Engineer: The target is a peptidyl-prolyl cis-trans isomerase from the PVC group of bacteria: MDIRIVLKTSKGDIEATLFASKVPMTAANYLNLATKGFYDGLTFHRVIPDFMIQGGDPEGTGRGGPGYKFGDEFDPSLRHTKPGIFSMANSGPGTNGSQFFITHGPTIWLDGKHSVFGEVTKGMDVVNTISKGDKIVKIEILDSTTALFAAQSENLAKWNAVLKK

The starting binder is a nanobody: QVQLQESGGGLVQAGGSLRLSCAVSGSIFSGLNMGWYRQAPGKQREFVASISTAGGTVYRDSVKGRFTISRDNAKNTVYLQMNSLKPEDTAVYYCNAVRLLSSWSLDVDKYWGQGTQVTVSS

Predicted structure:
């Protein structure tokens, strides 16, 4: 079951759907971090006009993450073909952590290299207005994560052991 | 110094056609992901079409089936063939290039042309 969120930012709200049915590991990571307040107050530290906005680094430098890394999760139906794609930033294969980006438009050269895990359903005007230094205020989760987190319990156990520190 | 020069804009009647060209200099053209954007007065710039270094294409839904992006690497030129034009296609059309700085491709350089006006009269 896919999961709806509201990404509240310093420029307004972005409504999105996370593709938990097709990419459950990636969706569970993002939602787990969100429920723990990990993203609260973090910035969009890298914004490239007419390309994407990138955030979710607790250090605000592009070098940080949640203390763990996990593997890529590619679904052939999930591609960077439009504005508002949520996708994982990384530094190579299998290096996903907490950093993510939201596209301003199609970026198909990223397909097969970055795990797509969601899409904007409302608020592309907010995405287009965000500048470097704008903040993630809060991520509200509008659907139950119970089934997703149960299905991902082994991953969550490993990740949460790191996050407690 | 990547430079992009658009041409081929103009005034056309609804239902008509135009072909936009974008000549590229100052970089290896075959290594650039190319695209077209447009901006109507008072509106945000919007994506129209893109063509990757590998030839893959993407179109804005409202132009699918009417517009075709293509590239000629020998002439360092990208084209936008616009058929069945509608008044809502009226805008300044901008050529765009994206050069990847690494294999993971979030590290990019982007370049823009100066734009060419397309006006579709009803």
């Amino acid at each position: 079951m896919d999961i709806r969120i509201v990404l509240k930012t310093s420029k307004g709200d972005i409504e999105a759907t996370l593709f938990a049915s097709k990419v459950p590991m990636t969706a569970a990571n993002y939602l787990n971090l969100a429920t723990k307040g990990f993203y609260d107050g973090l910035t969009f530290h890298r914004v490239i006009p007419d390309f994407m906005i990138q955030g979710g680094d607790p250090e605000g430098t592009g070098r940080g993450g949640p203390g763990y890394k996990f593997g890529d999760e590619f679904d052939p139906s999930l591609r960077h073909t439009k504005p508002g794609i949520f996708s994982m930033a990384n530094s190579g294969p299998g290096t996903n952590g907490s950093q993510f980006f939201i596209t301003h438009g199609p970026t198909i050269w990223l397909d097969g290299k970055h795990s797509v895990f969601g899409e904007v359903t409302k608020g592309m005007d907010v995405v287009n207005t965000i500048s470097k230094g704008d903040k993630i205020v809060k991520i509200e989760i509008l659907d139950s994560t119970t089934a997703l987190f149960a299905a991902q319990s082994e991953n969550l156990a490993k990740w949460n052991a790191v996050l407690k520190k | 110094q990547v430079q992009l020069q658009e041409s081929g804009g103009g005034l056309v009647q609804a239902g008509g056609s135009l072909r936009l060209s974008c000549a590229v200099s100052g970089s290896i053209f075959s290594g650039l992901n190319m695209g077209w954007y447009r901006q109507a007065p008072g509106k945000q710039r919007e994506f129209v079409a893109s063509i990757s270094t590998a030839g893959g294409t993407v179109y804005r839904d409202s132009v699918k089936g009417r517009f075709t992006i293509s590239r000629d690497n020998a002439k360092n030129t990208v084209y936008l063939q616009m058929n069945s034009l509608k008044p809502e296609d009226t805008a300044v059309y901008y050529c765009n290039a994206v050069r990847l700085l690494s294999s993971w491709s979030l590290d990019v350089d982007k370049y823009w042309g100066q734009g060419t006006q397309v006006t579709v009269s009803s």

How does it sit?

Analyst: Structures and outcomes here all come from computation, and nothing is measured. Numbering runs sequentially along each chain, not by an antibody scheme. CDR3 makes most of the contacts. Binder L106 sits in a pocket formed by target A89, F101, L110 and H114, and binder W104 lies along the target's S91 to P93 loop. Binder D107 and R45 form salt bridges with target R46 and D50, respectively. Binder N33, V98 and L100 gather around target W109, while CDR2 covers target P106 and I108.

Engineer: Take V58S/S103Y/L106Y/D107V. Besides that pocket leucine and salt bridge, it changes V58, which rests on target P106 and I108, and S103, whose backbone hydrogen-bonds to target K113. How does it compare?

Analyst: It ranks far lower than the parent, the best design so far, and has no reliable pose. Crowding the pocket or removing the charge could be responsible, but four simultaneous substitutions leave the cause open.

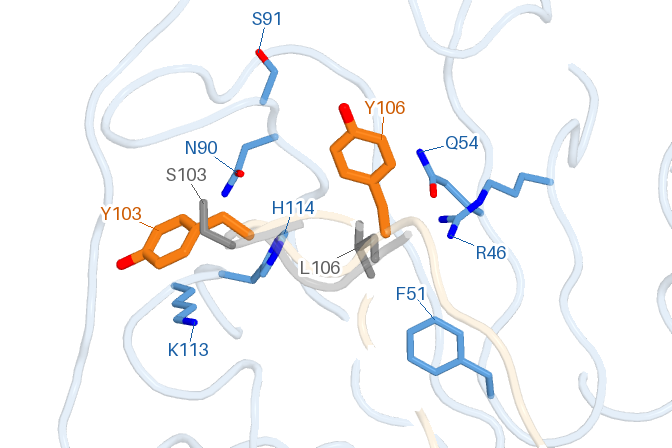
L106Y and S103Y near target R46, F51, K113 and H114, with old side chains gray, new ones orange and target residues blue. Dashes in these pictures mark polar contacts in a single prediction; a bond that most other predictions lack is treated as absent in the text.

Engineer: What about L106F alone? The leucine fills the pocket and makes a backbone hydrogen bond to target R46.

Analyst: The calculation strongly disfavors it. Phenylalanine keeps the pocket neighbors and also presses on target R46, F51, M52 and Q54, but the hydrogen bond disappears. The rigid ring probably fits poorly despite touching more.

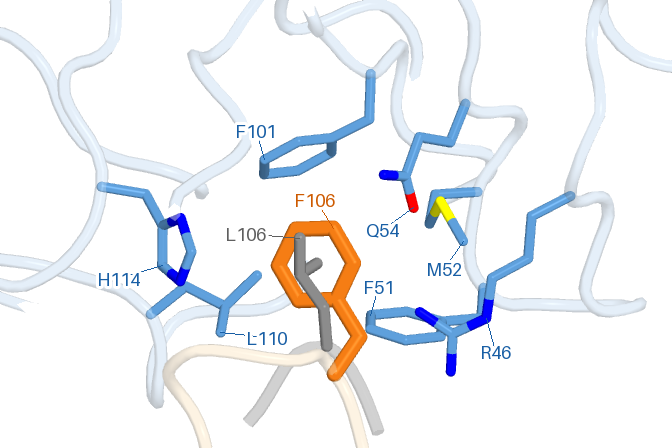
L106F among target R46, F51, M52, Q54 and F101.

Engineer: And L100I/L106M, changing the leucine on target W109 along with the one in the pocket?

Analyst: The ranking hardly moves, so the parent stays. Binder I100 still meets target W109. Methionine keeps the pocket contacts and the backbone bond while reaching target F51 and M52, which suggests that a flexible nonpolar chain can adapt to this space.

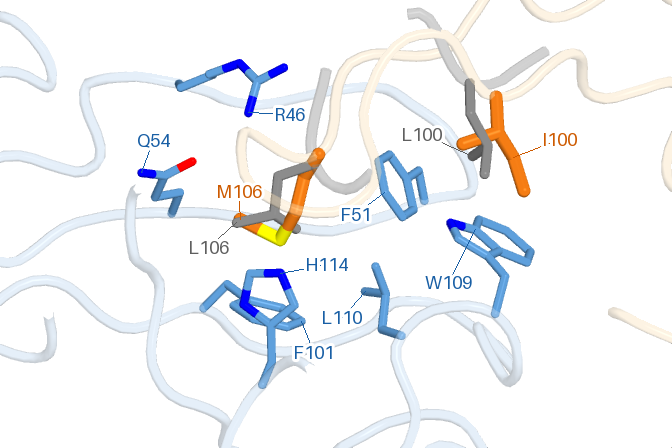
L106M and L100I with target F51, F101, W109 and H114.

Engineer: In S52H/V58K/L106F/K110I, the pocket changes along with S52 and V58, both against target I108, and K110, which hydrogen-bonds to the backbone of target D50. What happens?

Analyst: This mutant ranks much worse, and the pose shifts. Binder H52 finds no lasting partner, K58 only grazes the target, and I110 lies on target F51 and W109. Binder R45 loses its salt bridge. F106 keeps its backbone bond here, but it is costly alone and may account for much of the drop.

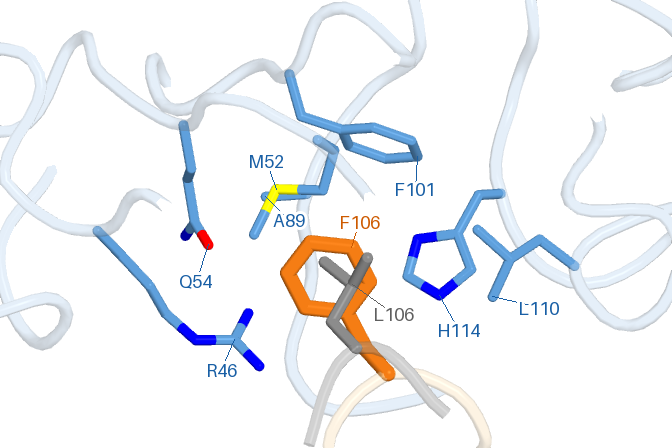
L106F with target R46, M52, Q54, F101 and H114.

Engineer: How about L106K, replacing the leucine against target A89, F101, L110 and H114?

Analyst: It is predicted to destabilize the complex severely, and no dependable pose emerges. Lysine is flexible like methionine, but burying its charge in a largely nonpolar pocket is probably too expensive.

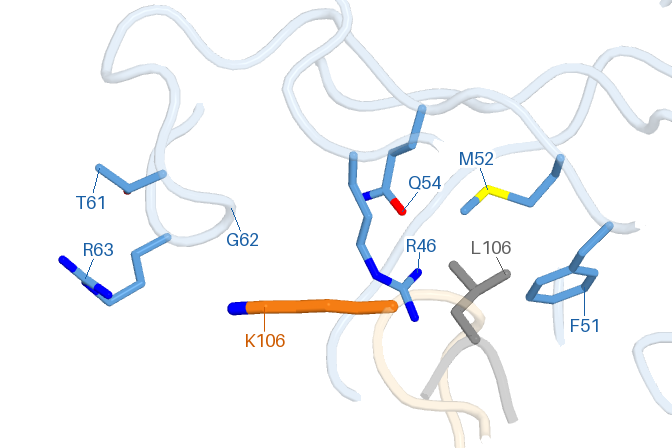
L106K with target R46, F51, M52 and Q54.

Engineer: Consider W104R/S105G. The tryptophan covers target S91, G92 and P93, with a backbone bond to target H114, while the serine has no stable contact.

Analyst: That ranks far higher and becomes the parent. Arginine gives up target P93, keeps the other contacts, and adds hydrogen bonds to target N90 and the backbone of target K113. Binder G105 makes a backbone bond to target W109. Arginine may suit this polar rim, and glycine may let the loop bend more easily, but their contributions cannot be separated.

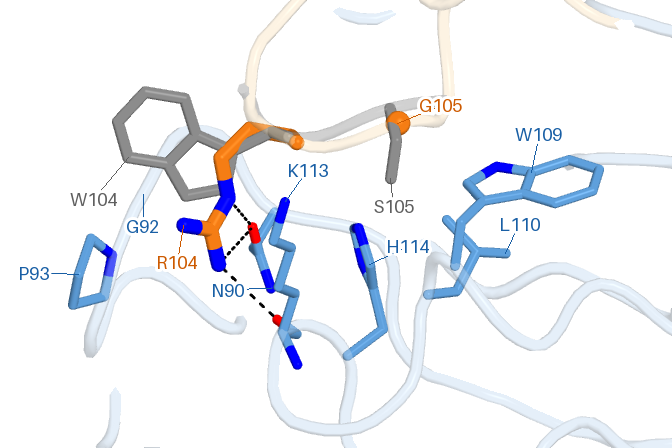
W104R and S105G with target N90, W109, K113 and H114.

Engineer: With those two carried forward, what does V58L do? The valine lies on target P106 and I108.

Analyst: It ranks level with the parent and is not kept. Leucine extends to target T81, but binder S52 and W112 lose their contacts with target I108 and D50, respectively, perhaps cancelling the gain.

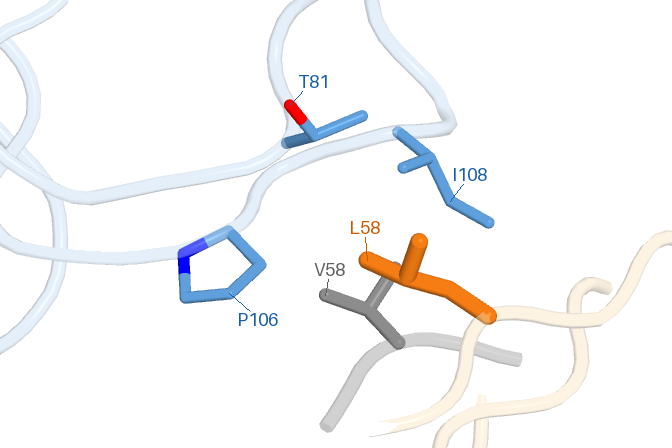
V58L beside target T81, P106 and I108.

Engineer: And S102G/R104G/V108I/K110M? Binder S102 has no steady partner, R104 bonds to target N90 and K113, V108 touches target F51, and K110 bonds to the backbone of target P49 and D50.

Analyst: The calculation shows no clear preference, so the parent stands. G102 remains free, and G104 retains only the backbone bond to target H114. Binder I108 and M110 both touch target F51, with M110 also on target D50. Either the arginine side chain matters less than its contacts suggest, or the added packing compensates.

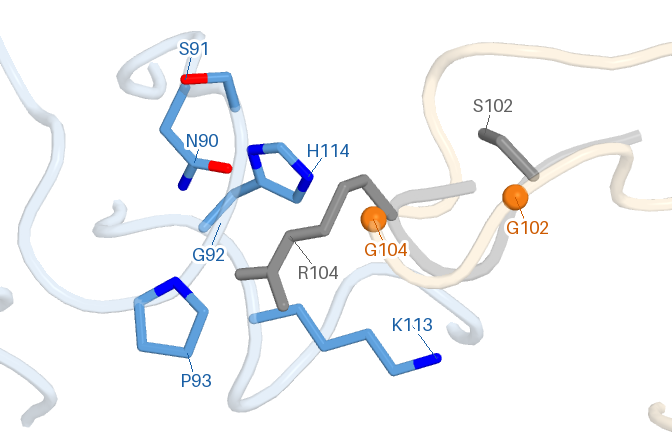
R104G and S102G near target N90, S91, K113 and H114.

Engineer: What of V98T/S103T/L106Y/K110A? These residues meet target W109, K113, the pocket and the P49 to D50 loop, respectively.

Analyst: It is predicted to impair binding greatly, with no trustworthy pose. An aromatic ring at binder 106 is again a suspect, though the other substitutions may contribute.

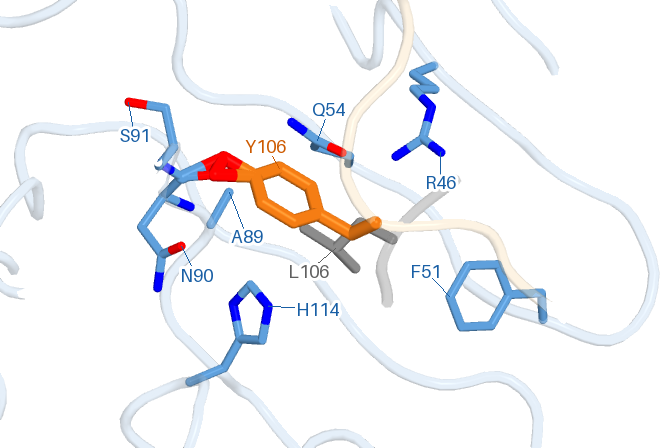
L106Y with target R46, F51, Q54, A89 and H114.

Engineer: In G56N/V58L/V108I/K110M, G56 just brushes target I108, V58 covers target P106 and I108, V108 touches target F51, and K110 bonds to the P49 to D50 loop. How does it fare?

Analyst: It ranks better, and all four carry forward. N56 has no persistent contact, L58 adds target T81, binder I108 spans target F51 and W109, and M110 rests on target D50. Binder N33 and S52 lose their packing. Broader nonpolar coverage may explain the gain, but V58L alone is neutral and no single substitution can be credited.

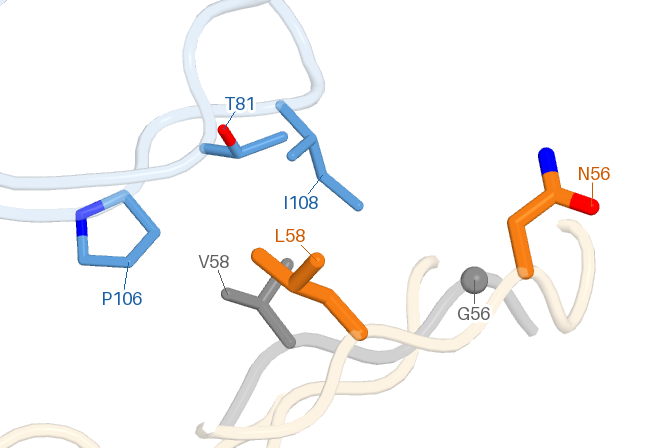
V58L and G56N near target T81, P106 and I108.

Engineer: What about T57I, at a CDR2 position with no regular target contact?

Analyst: The rank is essentially unchanged, and the parent stays. Isoleucine finds no partner either, so its extra nonpolar surface presumably goes unused.

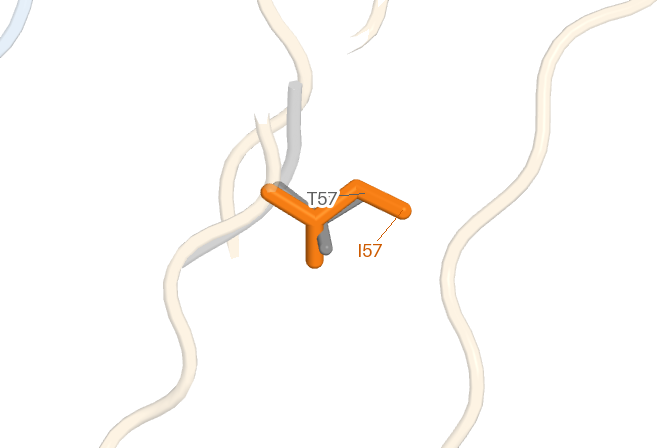
T57I, with no target residue close enough to draw.

Engineer: And S103P, where the serine's backbone bonds to target K113?

Analyst: It is neither favored nor disfavored, and is not adopted. Proline preserves the bond. Since proline has no backbone NH, the bond likely uses the carbonyl, which both residues offer.

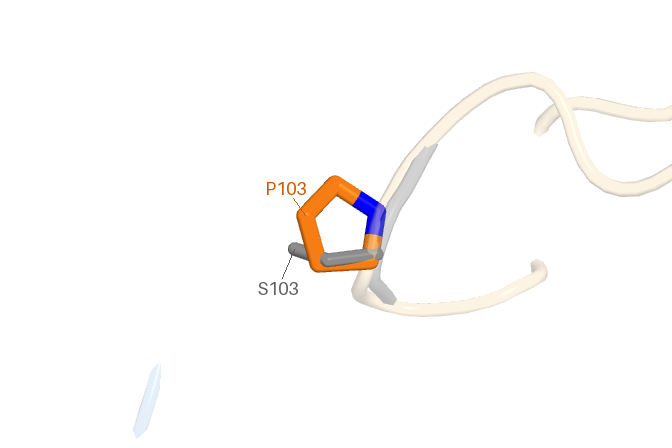
S103P, with no target residue near enough to show.

Engineer: How does V98S do? The valine sits against target W109.

Analyst: It ranks far below the parent. Serine loses that contact, binder L58 comes away from target T81 and I108, and binder R104 leaves target S91. A small polar group apparently cannot replace valine against the indole ring, and the disturbance seems to spread across the interface.

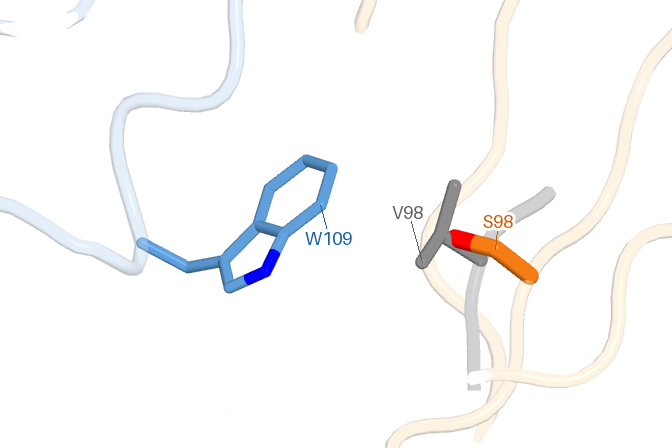
V98S beside target W109.

Engineer: Take G105M/L106Y. The glycine has a backbone bond to target W109, and the leucine occupies the pocket.

Analyst: A large loss in binding is predicted. Binder M105 takes over much of the pocket and the backbone bond to target R46, while Y106 hydrogen-bonds to target Q54 and Q99. Binder S103 and R104 lose their bonds to target K113, and R104 also lets go of target N90. The loop appears to slip by one residue, sacrificing its bonds along the rim.

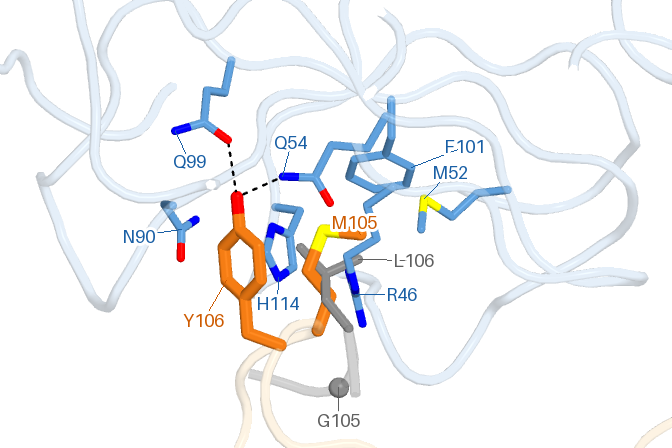
L106Y and G105M with target R46, M52, Q54, Q99 and F101.

Engineer: What about S52T? In this parent, the serine has no consistent target contact.

Analyst: It is predicted to stabilize the complex, and it becomes the parent. Threonine packs against target I108. Its extra methyl group probably bridges a small gap to that nonpolar side chain, restoring a CDR2 contact.

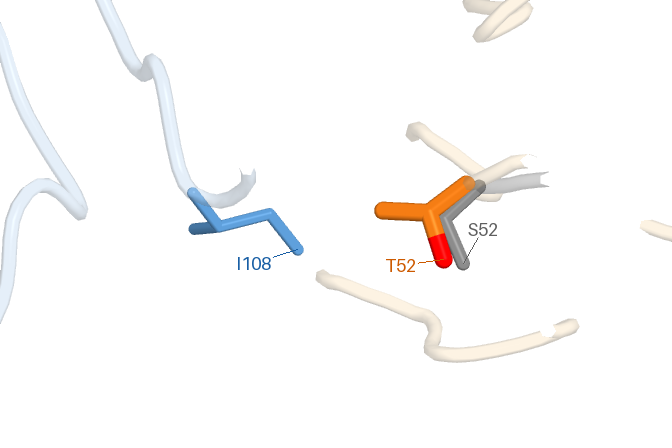
S52T beside target I108.

Engineer: On that parent, how is S102G/S103P? S102 has no partner, and S103 has its backbone bond to target K113.

Analyst: It ranks about the same, so neither is kept. G102 stays out of contact and P103 holds the bond, suggesting that neither serine side chain does much at the interface.

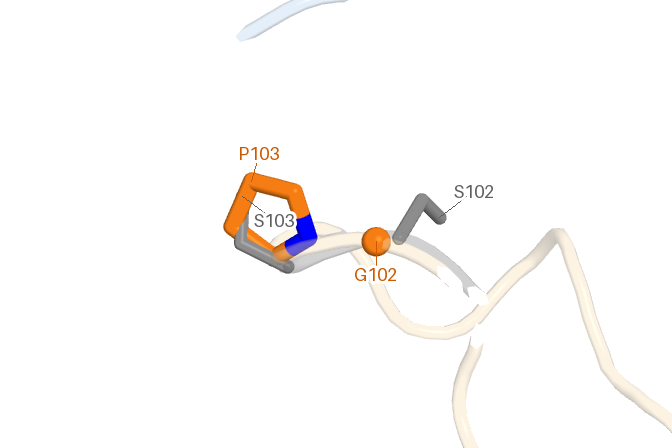
S103P and S102G, with no target residue close enough to draw.

Engineer: And S103P by itself, now with T52 present and the serine still bonded to target K113?

Analyst: The calculation is indifferent, and serine stays. The backbone bond survives, so any stiffening from proline seems to bring no advantage.

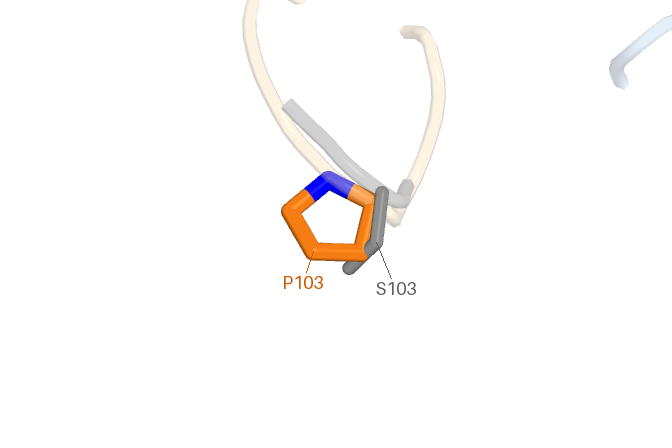
S103P alone, with no target residue near enough to show.

Engineer: What happens with N33P/V98I/S102G/R104Y? Binder N33 skims target W109, V98 packs against it, S102 is free, and R104 bonds to target N90, K113 and H114.

Analyst: The mutant is heavily disfavored. P33 and I98 both touch target W109, and G102 remains free. Y104 lies on target S91 to P93 without the arginine's hydrogen bonds. Binder D107 loses its salt bridge to target R46, and binder I108 leaves target W109. These losses may reflect a displaced CDR3, but no one substitution can be blamed.

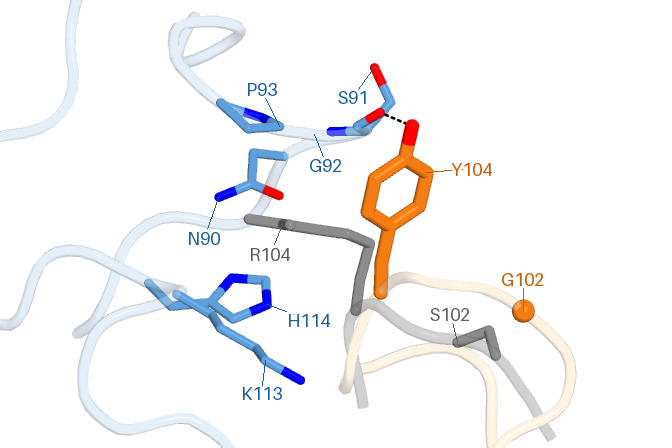
R104Y and S102G with target N90, S91, G92, P93 and H114.

Engineer: Which design is best overall?

Analyst: The one carrying S52T/G56N/V58L/W104R/S105G/V108I/K110M. It ranks far above the start and has a confidently predicted interface: QVQLQESGGGLVQAGGSLRLSCAVSGSIFSGLNMGWYRQAPGKQREFVASITTAGNTLYRDSVKGRFTISRDNAKNTVYLQMNSLKPEDTAVYYCNAVRLLSSRGLDIDMYWGQGTQVTVSS

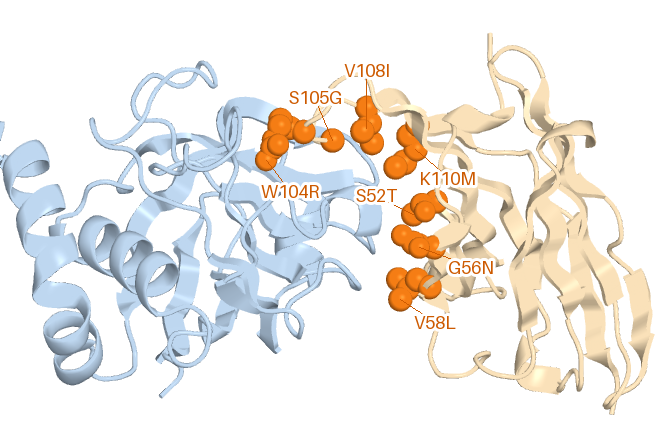
The whole final complex, with the target pale blue, the binder pale orange and side chains that differ from the start as orange spheres.

Engineer: So what does this target want from a binder?

Analyst: The predictions favor a medium, nonaromatic, nonpolar side chain at binder 106, either leucine or apparently methionine, in the pocket of target A89, F101, L110 and H114. They favor valine at binder 98 against target W109, and threonine over serine at binder 52 against target I108.

Around the pocket, the favored design pairs binder R104 with G105, makes backbone hydrogen bonds from positions 103 through 106, and keeps the salt bridge from binder D107 to target R46. Nonpolar side chains at binder 58, 108 and 110 are favored as part of a group that includes N56. Binder 57, 102 and 103 tolerate the single or paired substitutions tried, without gain.

The calculation argues against an aromatic ring or lysine at binder 106 and against serine at 98. Additional contacts are a poor guide if they come at the expense of the loop's fit.